Engineer: The target is a PD-(D/E)XK nuclease family protein from Bacillota: MDINKMKALPYDELRALYRNFLHSQNISKATINTAYVDTFYLWRKGSKELFWNAVTATDFENEAKNALIKTLSENSTGNVSSLVNGYLSHLRRFRLFLASDGTAEPSVLN

The starting minibinder is: MSPIERLSREALRELRRIARRARDPGELLRELRRAKRRLEEKHRGEMSDPTAEWTVLRAIAQVLAEAGLEYVPFEEDQ

This is the structural model for those sequences.
């Protein structure tokens, strides 16, 4: 799907599309649940623009890490390294979703 | 052990106990919300408020998964 069309989606619609993608990825319910907490954190606690700027940045891992540390009001990554690493992992999966053509619905087959 | 790891372990212990005792999803969600507020307040000052909230939310997500439930973020916790 066109990235500009994805950026135009309301939060609930984007989340629903991503939920379908997650269920197509043969991953555990625990991972799906933590993905809901982590993936859109910058949107929930910051803004839609903060989220999209971080997710689509050329230096993605540094931009997302810096945005997260700022949103958490922490002085450095040392105190929150496990949260940062988990967050980046979930964002990497979201970037795979963006790279997909949005056709994660052919799961009617057994 | 870091303050985040201490909070995470304590949250998982407390929230699992709640999940074992809850009789229905409504009671579960109410008790998880109450426990979240308690845990965040108890650990105030050990980490930033957003970090404590996130740590507890991740524990809630894990406990719901153990109970076979999909996590839907609380509306007031957006």

Analyst: Every structure and binding outcome here comes from computation, not measurement.

Engineer: Would one expect the binder's Arg58 to Lys mutant to bind less well than the starting design?

Analyst: Yes, much weaker binding is predicted. Arg58, in the third helix, forms a salt bridge with target Asp38 and rests against Leu83. The mutant has no reliable pose, suggesting that positive charge alone is insufficient.

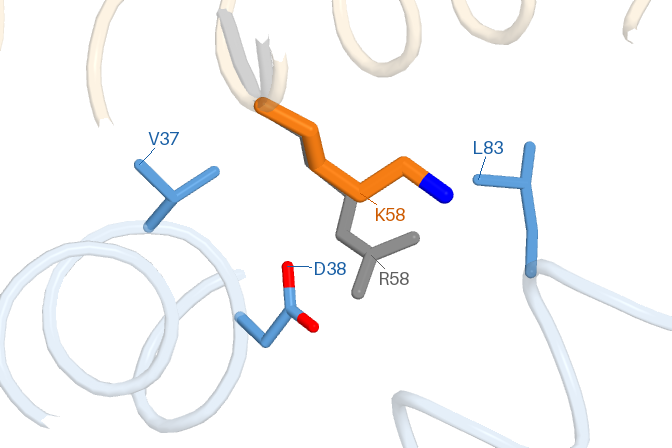
Arg58 to Lys, overlaid on the earlier pose near Val37, Asp38 and Leu83, with the old side chain gray, the new orange and target residues blue. Only one of the repeated predictions is pictured each time, with dashes for its possible hydrogen bonds; the text follows the consensus of the predictions, so the two can differ.

Engineer: Is Pro3 to Ala an upgrade or a downgrade?

Analyst: A large predicted downgrade. Pro3, in the first helix, has no lasting target contact, so contacts don't explain the loss of a dependable pose.

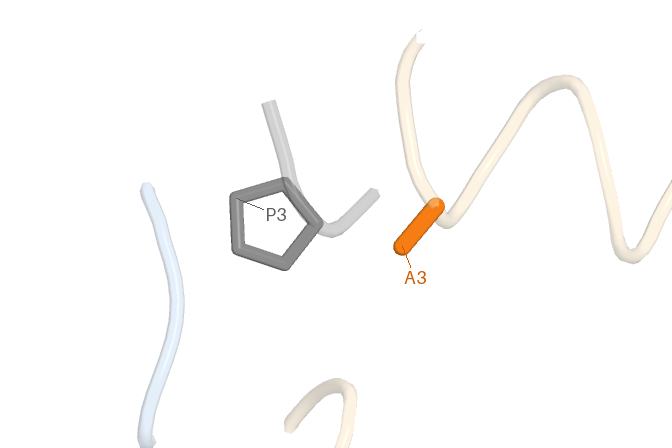
Pro3 to Ala, with no target residue close enough to draw.

Engineer: Tell me whether Arg58 to Tyr, Gln62 to Val and Glu70 to Val leave predicted binding better or worse.

Analyst: Far worse, by prediction. Gln62 only grazes target Ala30, but Arg58 pairs with target Asp38 and Glu70 with target Arg19. Removing those charges may explain the uncertain placement, though no mutation is isolated.

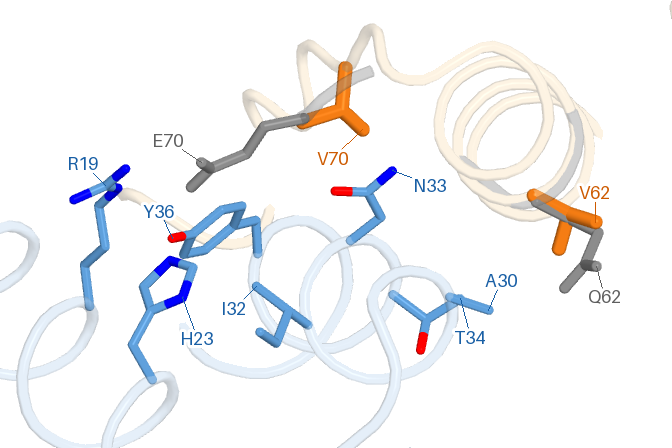
Glu70 to Val and Gln62 to Val, overlaid near target Arg19, Ala30 and Tyr36.

Engineer: Should Leu57 to Gly be considered a downgrade?

Analyst: Yes, a steep one in the model, leaving no trustworthy pose. Leu57 only brushes target Val37 and Arg44, so perhaps flexible glycine unsettles the third helix.

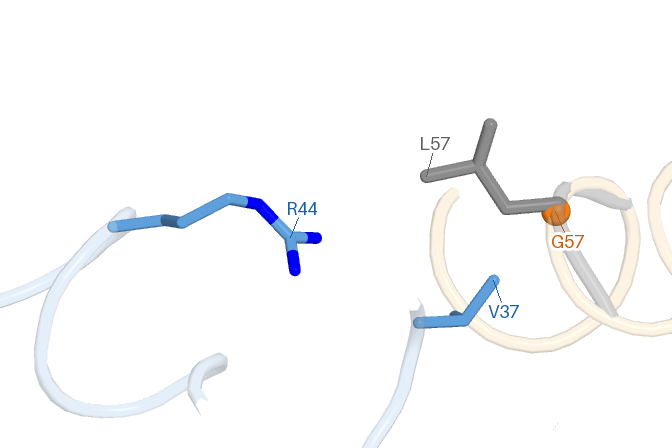
Leu57 to Gly, overlaid near target Val37 and Arg44.

Engineer: Is the binder expected to bind better or worse after Glu53 to Thr, Trp54 to Leu and Val72 to Thr?

Analyst: Much worse, the prediction says, with no settled pose. Glu53 loses the charge that pairs with target Lys45. Trp54 lies among target Tyr41, Leu68, Leu72, Leu83 and Tyr87, while Val72 has no steady partner. This mutant cannot separate their effects.

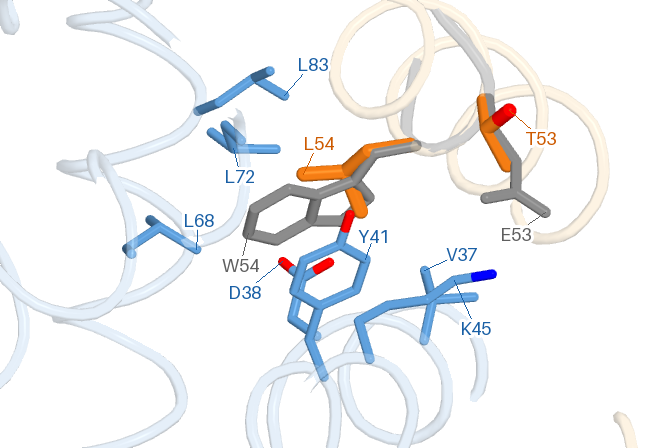
Trp54 to Leu and Glu53 to Thr, overlaid near target Tyr41, Lys45 and Leu72.

Engineer: Is weaker binding predicted for Ala65 to Ser?

Analyst: Yes, far weaker binding is predicted, with the pose unresolved. Ala65, in the third helix, sits against target Lys29 and Ala30, possibly too snugly for an added hydroxyl.

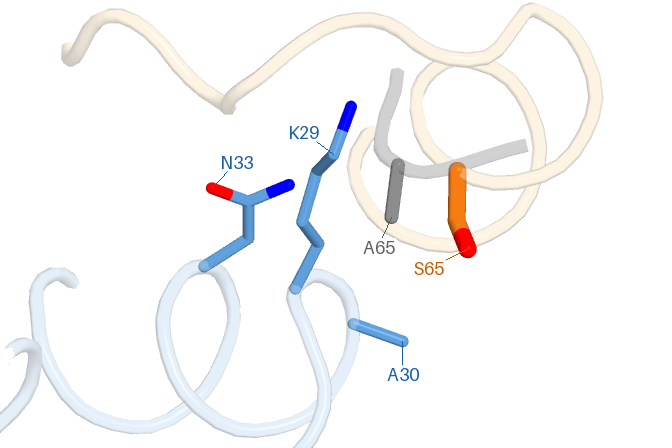
Ala65 to Ser beside target Lys29, Ala30 and Asn33.

Engineer: And is Ala65 to Ile an upgrade or a downgrade?

Analyst: A major computed downgrade, also without a reliable pose. Since polar and nonpolar replacements both fail, space beside target Lys29 and Ala30 seems the likelier limit.

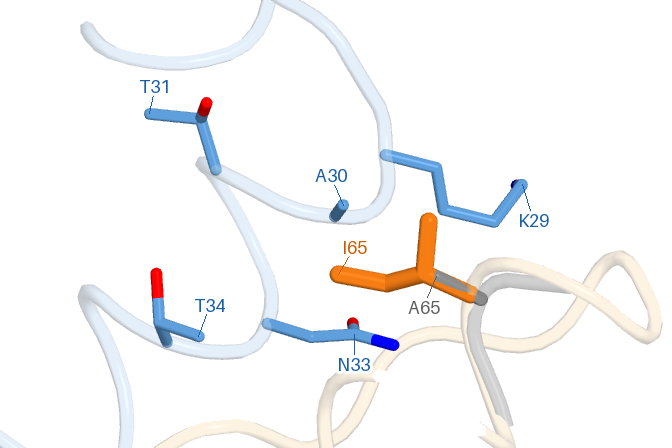
Ala65 to Ile, overlaid near target Lys29, Ala30 and Asn33.

Engineer: Tell me how Ile4 to Glu, Lys36 to Ala and Tyr71 to Gly compare with the running best.

Analyst: Predicted binding is far worse, and placement uncertain. Ile4 touches target Val80, Tyr71 lies against target Asn33 and Val37, and Lys36 has no regular contact. Lost hydrophobic packing is a plausible cause, but no single mutation can be blamed.

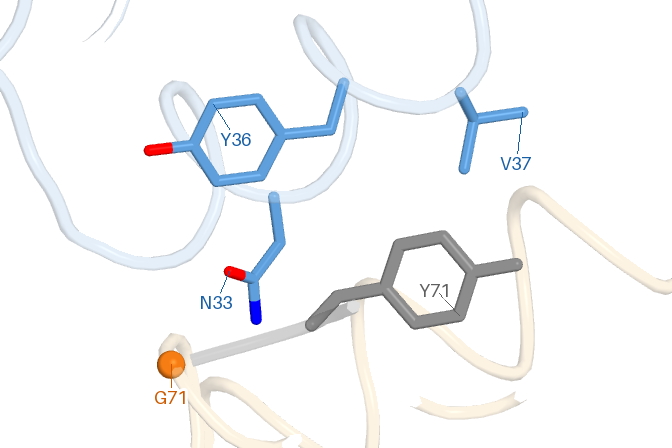
Tyr71 to Gly, overlaid near target Asn33, Tyr36 and Val37.

Engineer: Does Thr51 to Trp count as a downgrade?

Analyst: Yes, a large one in the model, with no convincing pose. Thr51, early in the third helix, hydrogen-bonds to target Glu74. A bulky indole probably cannot reproduce that hydroxyl's fit.

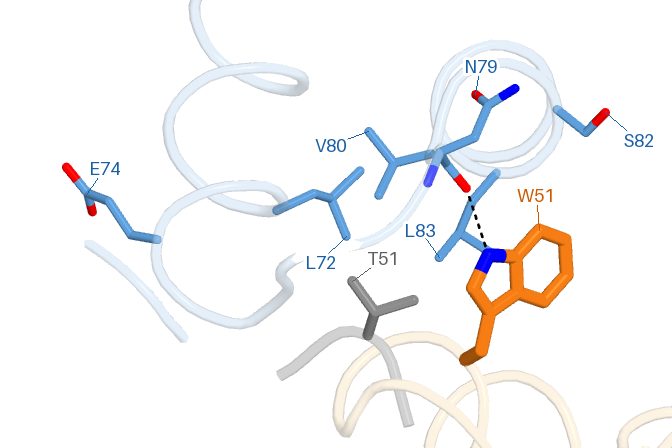
Thr51 to Trp near target Leu72, Glu74 and Val80.

Engineer: Is modelled binding better or worse after Pro50 to Tyr, Arg58 to Phe and Leu69 to Ala?

Analyst: Much worse, as computed, and the pose is undetermined. Pro50 rests on target Leu72, and Leu69's backbone bonds to target Asn33. Phe58 cannot form the salt bridge to target Asp38, making it a suspect, though untested alone.

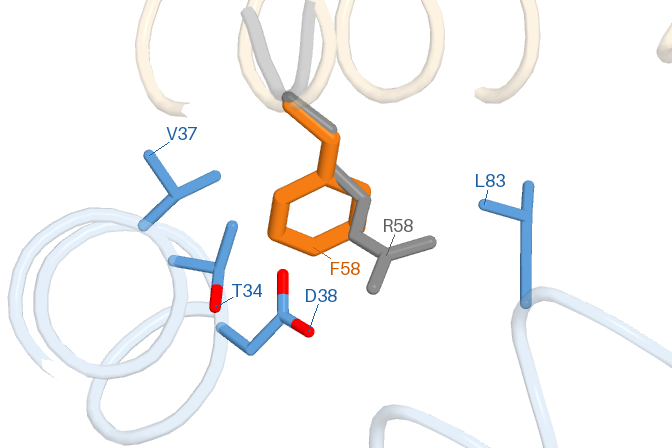
Arg58 to Phe, overlaid near target Val37, Asp38 and Leu83.

Engineer: Would one expect Ser48 to Asn, Glu53 to Gln and Gln78 to Ala to weaken binding?

Analyst: Yes, a severe weakening is expected, with no dependable pose. Loop residue Ser48 hydrogen-bonds to target Glu74 and the Leu72 backbone, while Gln78 only skims target Arg44 and Lys45. Asparagine may misplace those bonds, and Gln53 lacks the charge for target Lys45; either could matter.

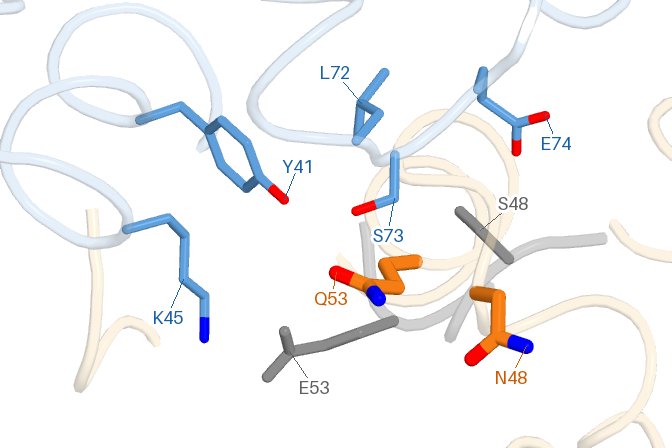
Ser48 to Asn and Glu53 to Gln, overlaid near target Lys45, Leu72 and Glu74.

Engineer: Upgrade or downgrade for Glu70 to Trp?

Analyst: A sharp predicted downgrade, lacking a clear pose. Glu70, in the tail loop, forms a salt bridge with target Arg19 and a hydrogen bond with Tyr36. That site apparently prefers a carboxylate to an uncharged ring.

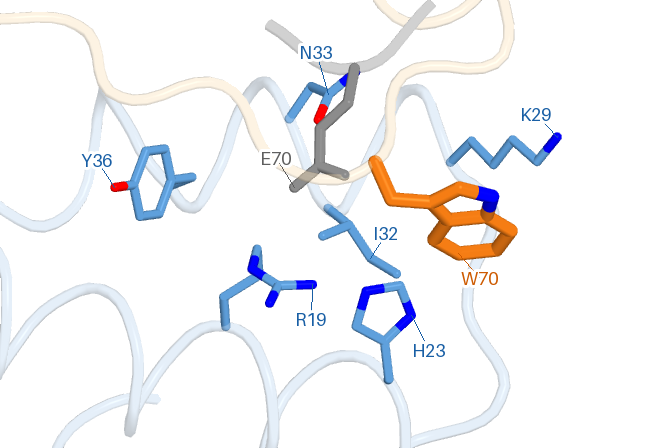
Glu70 to Trp near target Arg19, His23 and Tyr36.

Engineer: Tell me whether Arg44 to Lys, Ile60 to Val and Ala65 to Gly leave computed binding better or worse.

Analyst: Better, by prediction, so all three carry forward into a new running best. Binder positions 44 and 60 have no steady target contact before or after, and Gly65 only grazes target Lys29, Ala30 and Asn33. The Pro50 backbone and Glu53 gain hydrogen bonds to target Tyr41, and Leu57 settles against target Val37 as Tyr71 leaves it. Glycine may let the helix seat differently, but the credit belongs to the set.

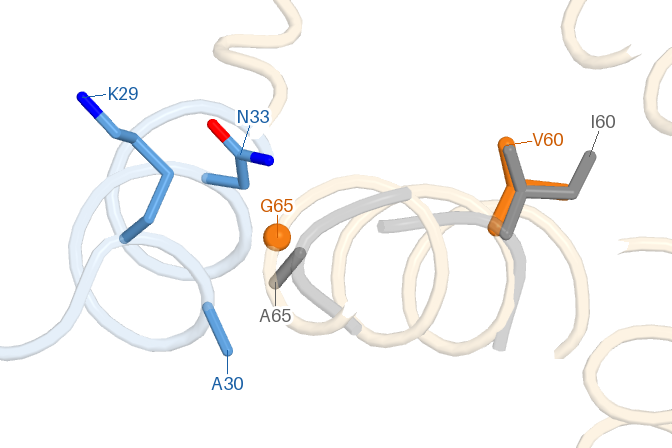
Ala65 to Gly and Ile60 to Val, with target Lys29, Ala30 and Asn33.

Engineer: Are Glu53 to Phe, Ala61 to Val and Glu75 to His together a downgrade from that running best?

Analyst: Yes, a large modelled downgrade, without a credible pose. Salt bridges from Glu53 to target Lys45 and from Glu75 to target Arg15 lose their acids. Valine may also crowd target Asn33 and Thr34, where Ala61 nestles. The effects can't be separated.

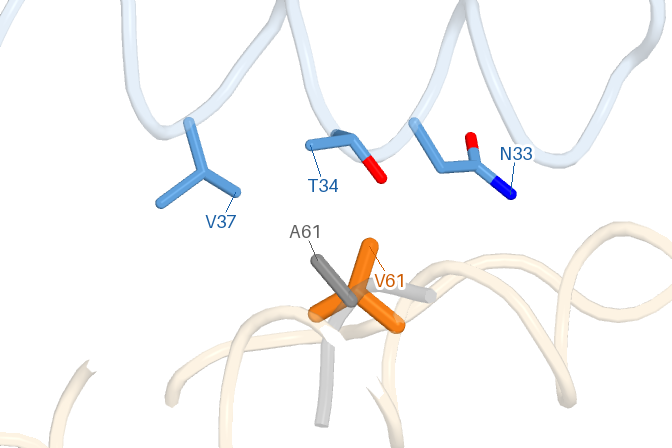
Ala61 to Val beside target Asn33, Thr34 and Val37.

Engineer: Is the running best expected to bind better or worse after Arg58 to Lys?

Analyst: Far worse, the model indicates. Lysine keeps the salt bridge and packing with target Asp38, but the binder shifts. Ser48 loses hydrogen bonds to target Leu72 and Glu74, and Pro50 its bond to target Tyr41. New contacts, including Glu46 with target Thr77 and Thr51 with target Asn75, evidently don't compensate. Arginine's longer reach may hold the helix in register.

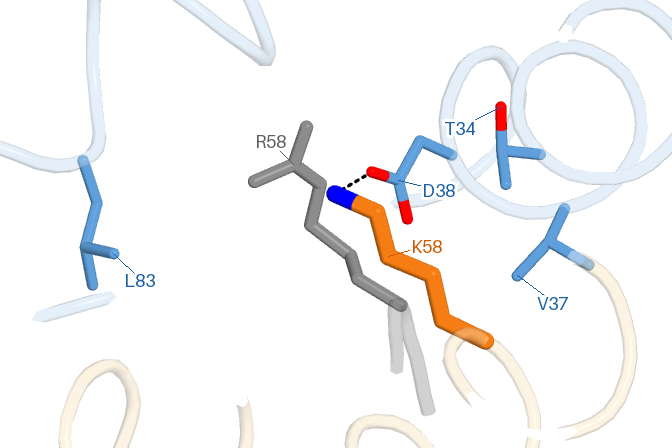
Arg58 to Lys near target Val37, Asp38 and Leu83.

Engineer: Would one expect the Gly65 to Arg mutant to bind less well?

Analyst: Yes, far weaker binding is predicted, with no firm pose. Glycine just clears target Lys29, Ala30 and Asn33, so arginine probably lacks room.

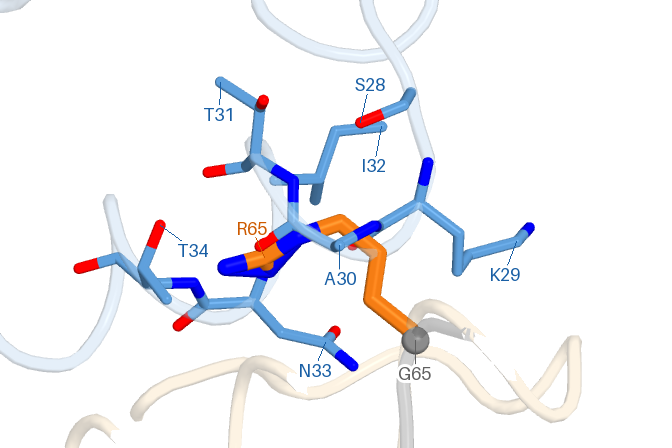
Gly65 to Arg, overlaid near target Lys29, Ala30 and Asn33.

Engineer: Is Gly65 to Asp an upgrade or a downgrade?

Analyst: A large predicted downgrade, again with uncertain placement. An acid might seem suited to target Lys29, but both charges fail here, which points to size.

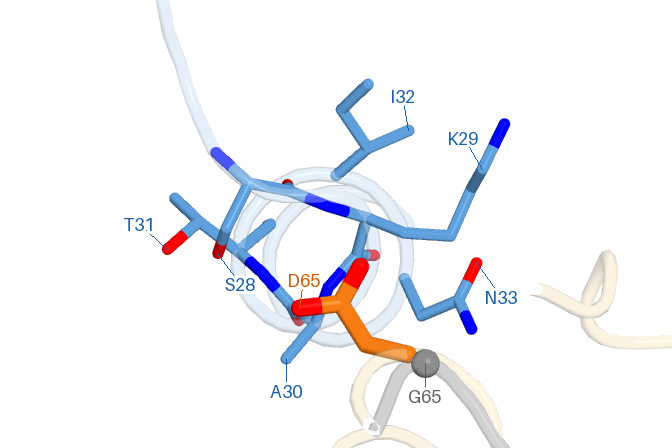
Gly65 to Asp, overlaid near target Lys29, Ala30 and Asn33.

Engineer: Tell me whether Trp54 to Leu alone leaves predicted binding better or worse.

Analyst: Better, by prediction, and it is kept. Leucine retains contact with target Tyr41 and Leu72 and picks up Leu83, giving up tryptophan's contacts with Leu68 and Tyr87 and its hydrogen bond to Asp38. The bonds from Pro50 and Glu53 to target Tyr41 also disappear. A compact aliphatic side chain may simply fit this hydrophobic patch better. Its earlier failure could reflect the accompanying mutations or the different background.

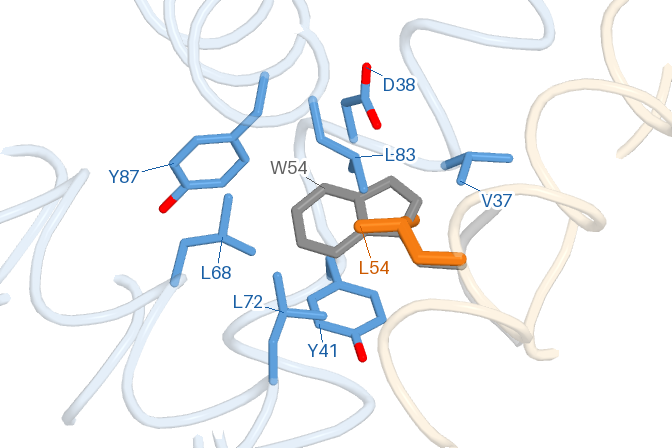
Trp54 to Leu among target Asp38, Tyr41, Leu72 and Leu83.

Engineer: Which design is best overall?

Analyst: The one carrying Arg44 to Lys, Trp54 to Leu, Ile60 to Val and Ala65 to Gly. It has a confidently modelled interface and far better predicted binding than the start: MSPIERLSREALRELRRIARRARDPGELLRELRRAKRRLEEKHKGEMSDPTAELTVLRAVAQVLGEAGLEYVPFEEDQ

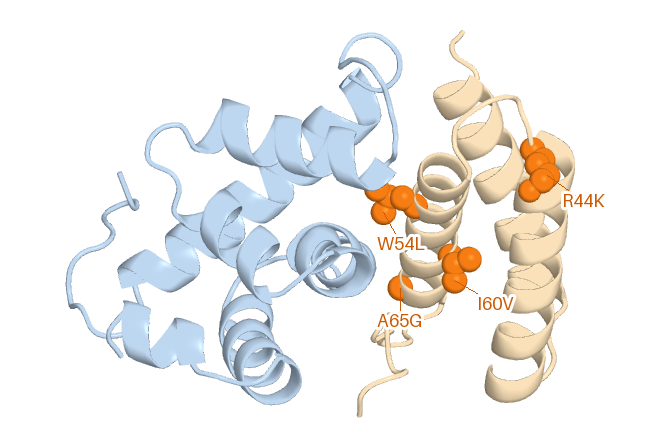
The final complex, with the target pale blue, the binder pale orange and side chains that differ from the start as orange spheres.

Engineer: What does this target want from a binder?

Analyst: The predictions favor a helix with leucines at binder position 54, against target Tyr41, Leu72 and Leu83, and at 57, against Val37. Around them they favor matched charges: Arg58 for target Asp38, Glu70 for target Arg19 and, less directly tested, Glu53 for target Lys45.

Small hydroxyl residues at 48 and 51 bond to target Glu74. The backbones of Ala61, Leu69 and Tyr71 engage target Asn33, while the tail's Pro73 and Phe74 cover target Tyr36, Val37 and Tyr41.

The predictions argue against anything larger than alanine at 65, lysine at 58, tryptophan at 51 or 70, and glycine at 57. They also favor keeping Pro3, although it has no steady contact with the target.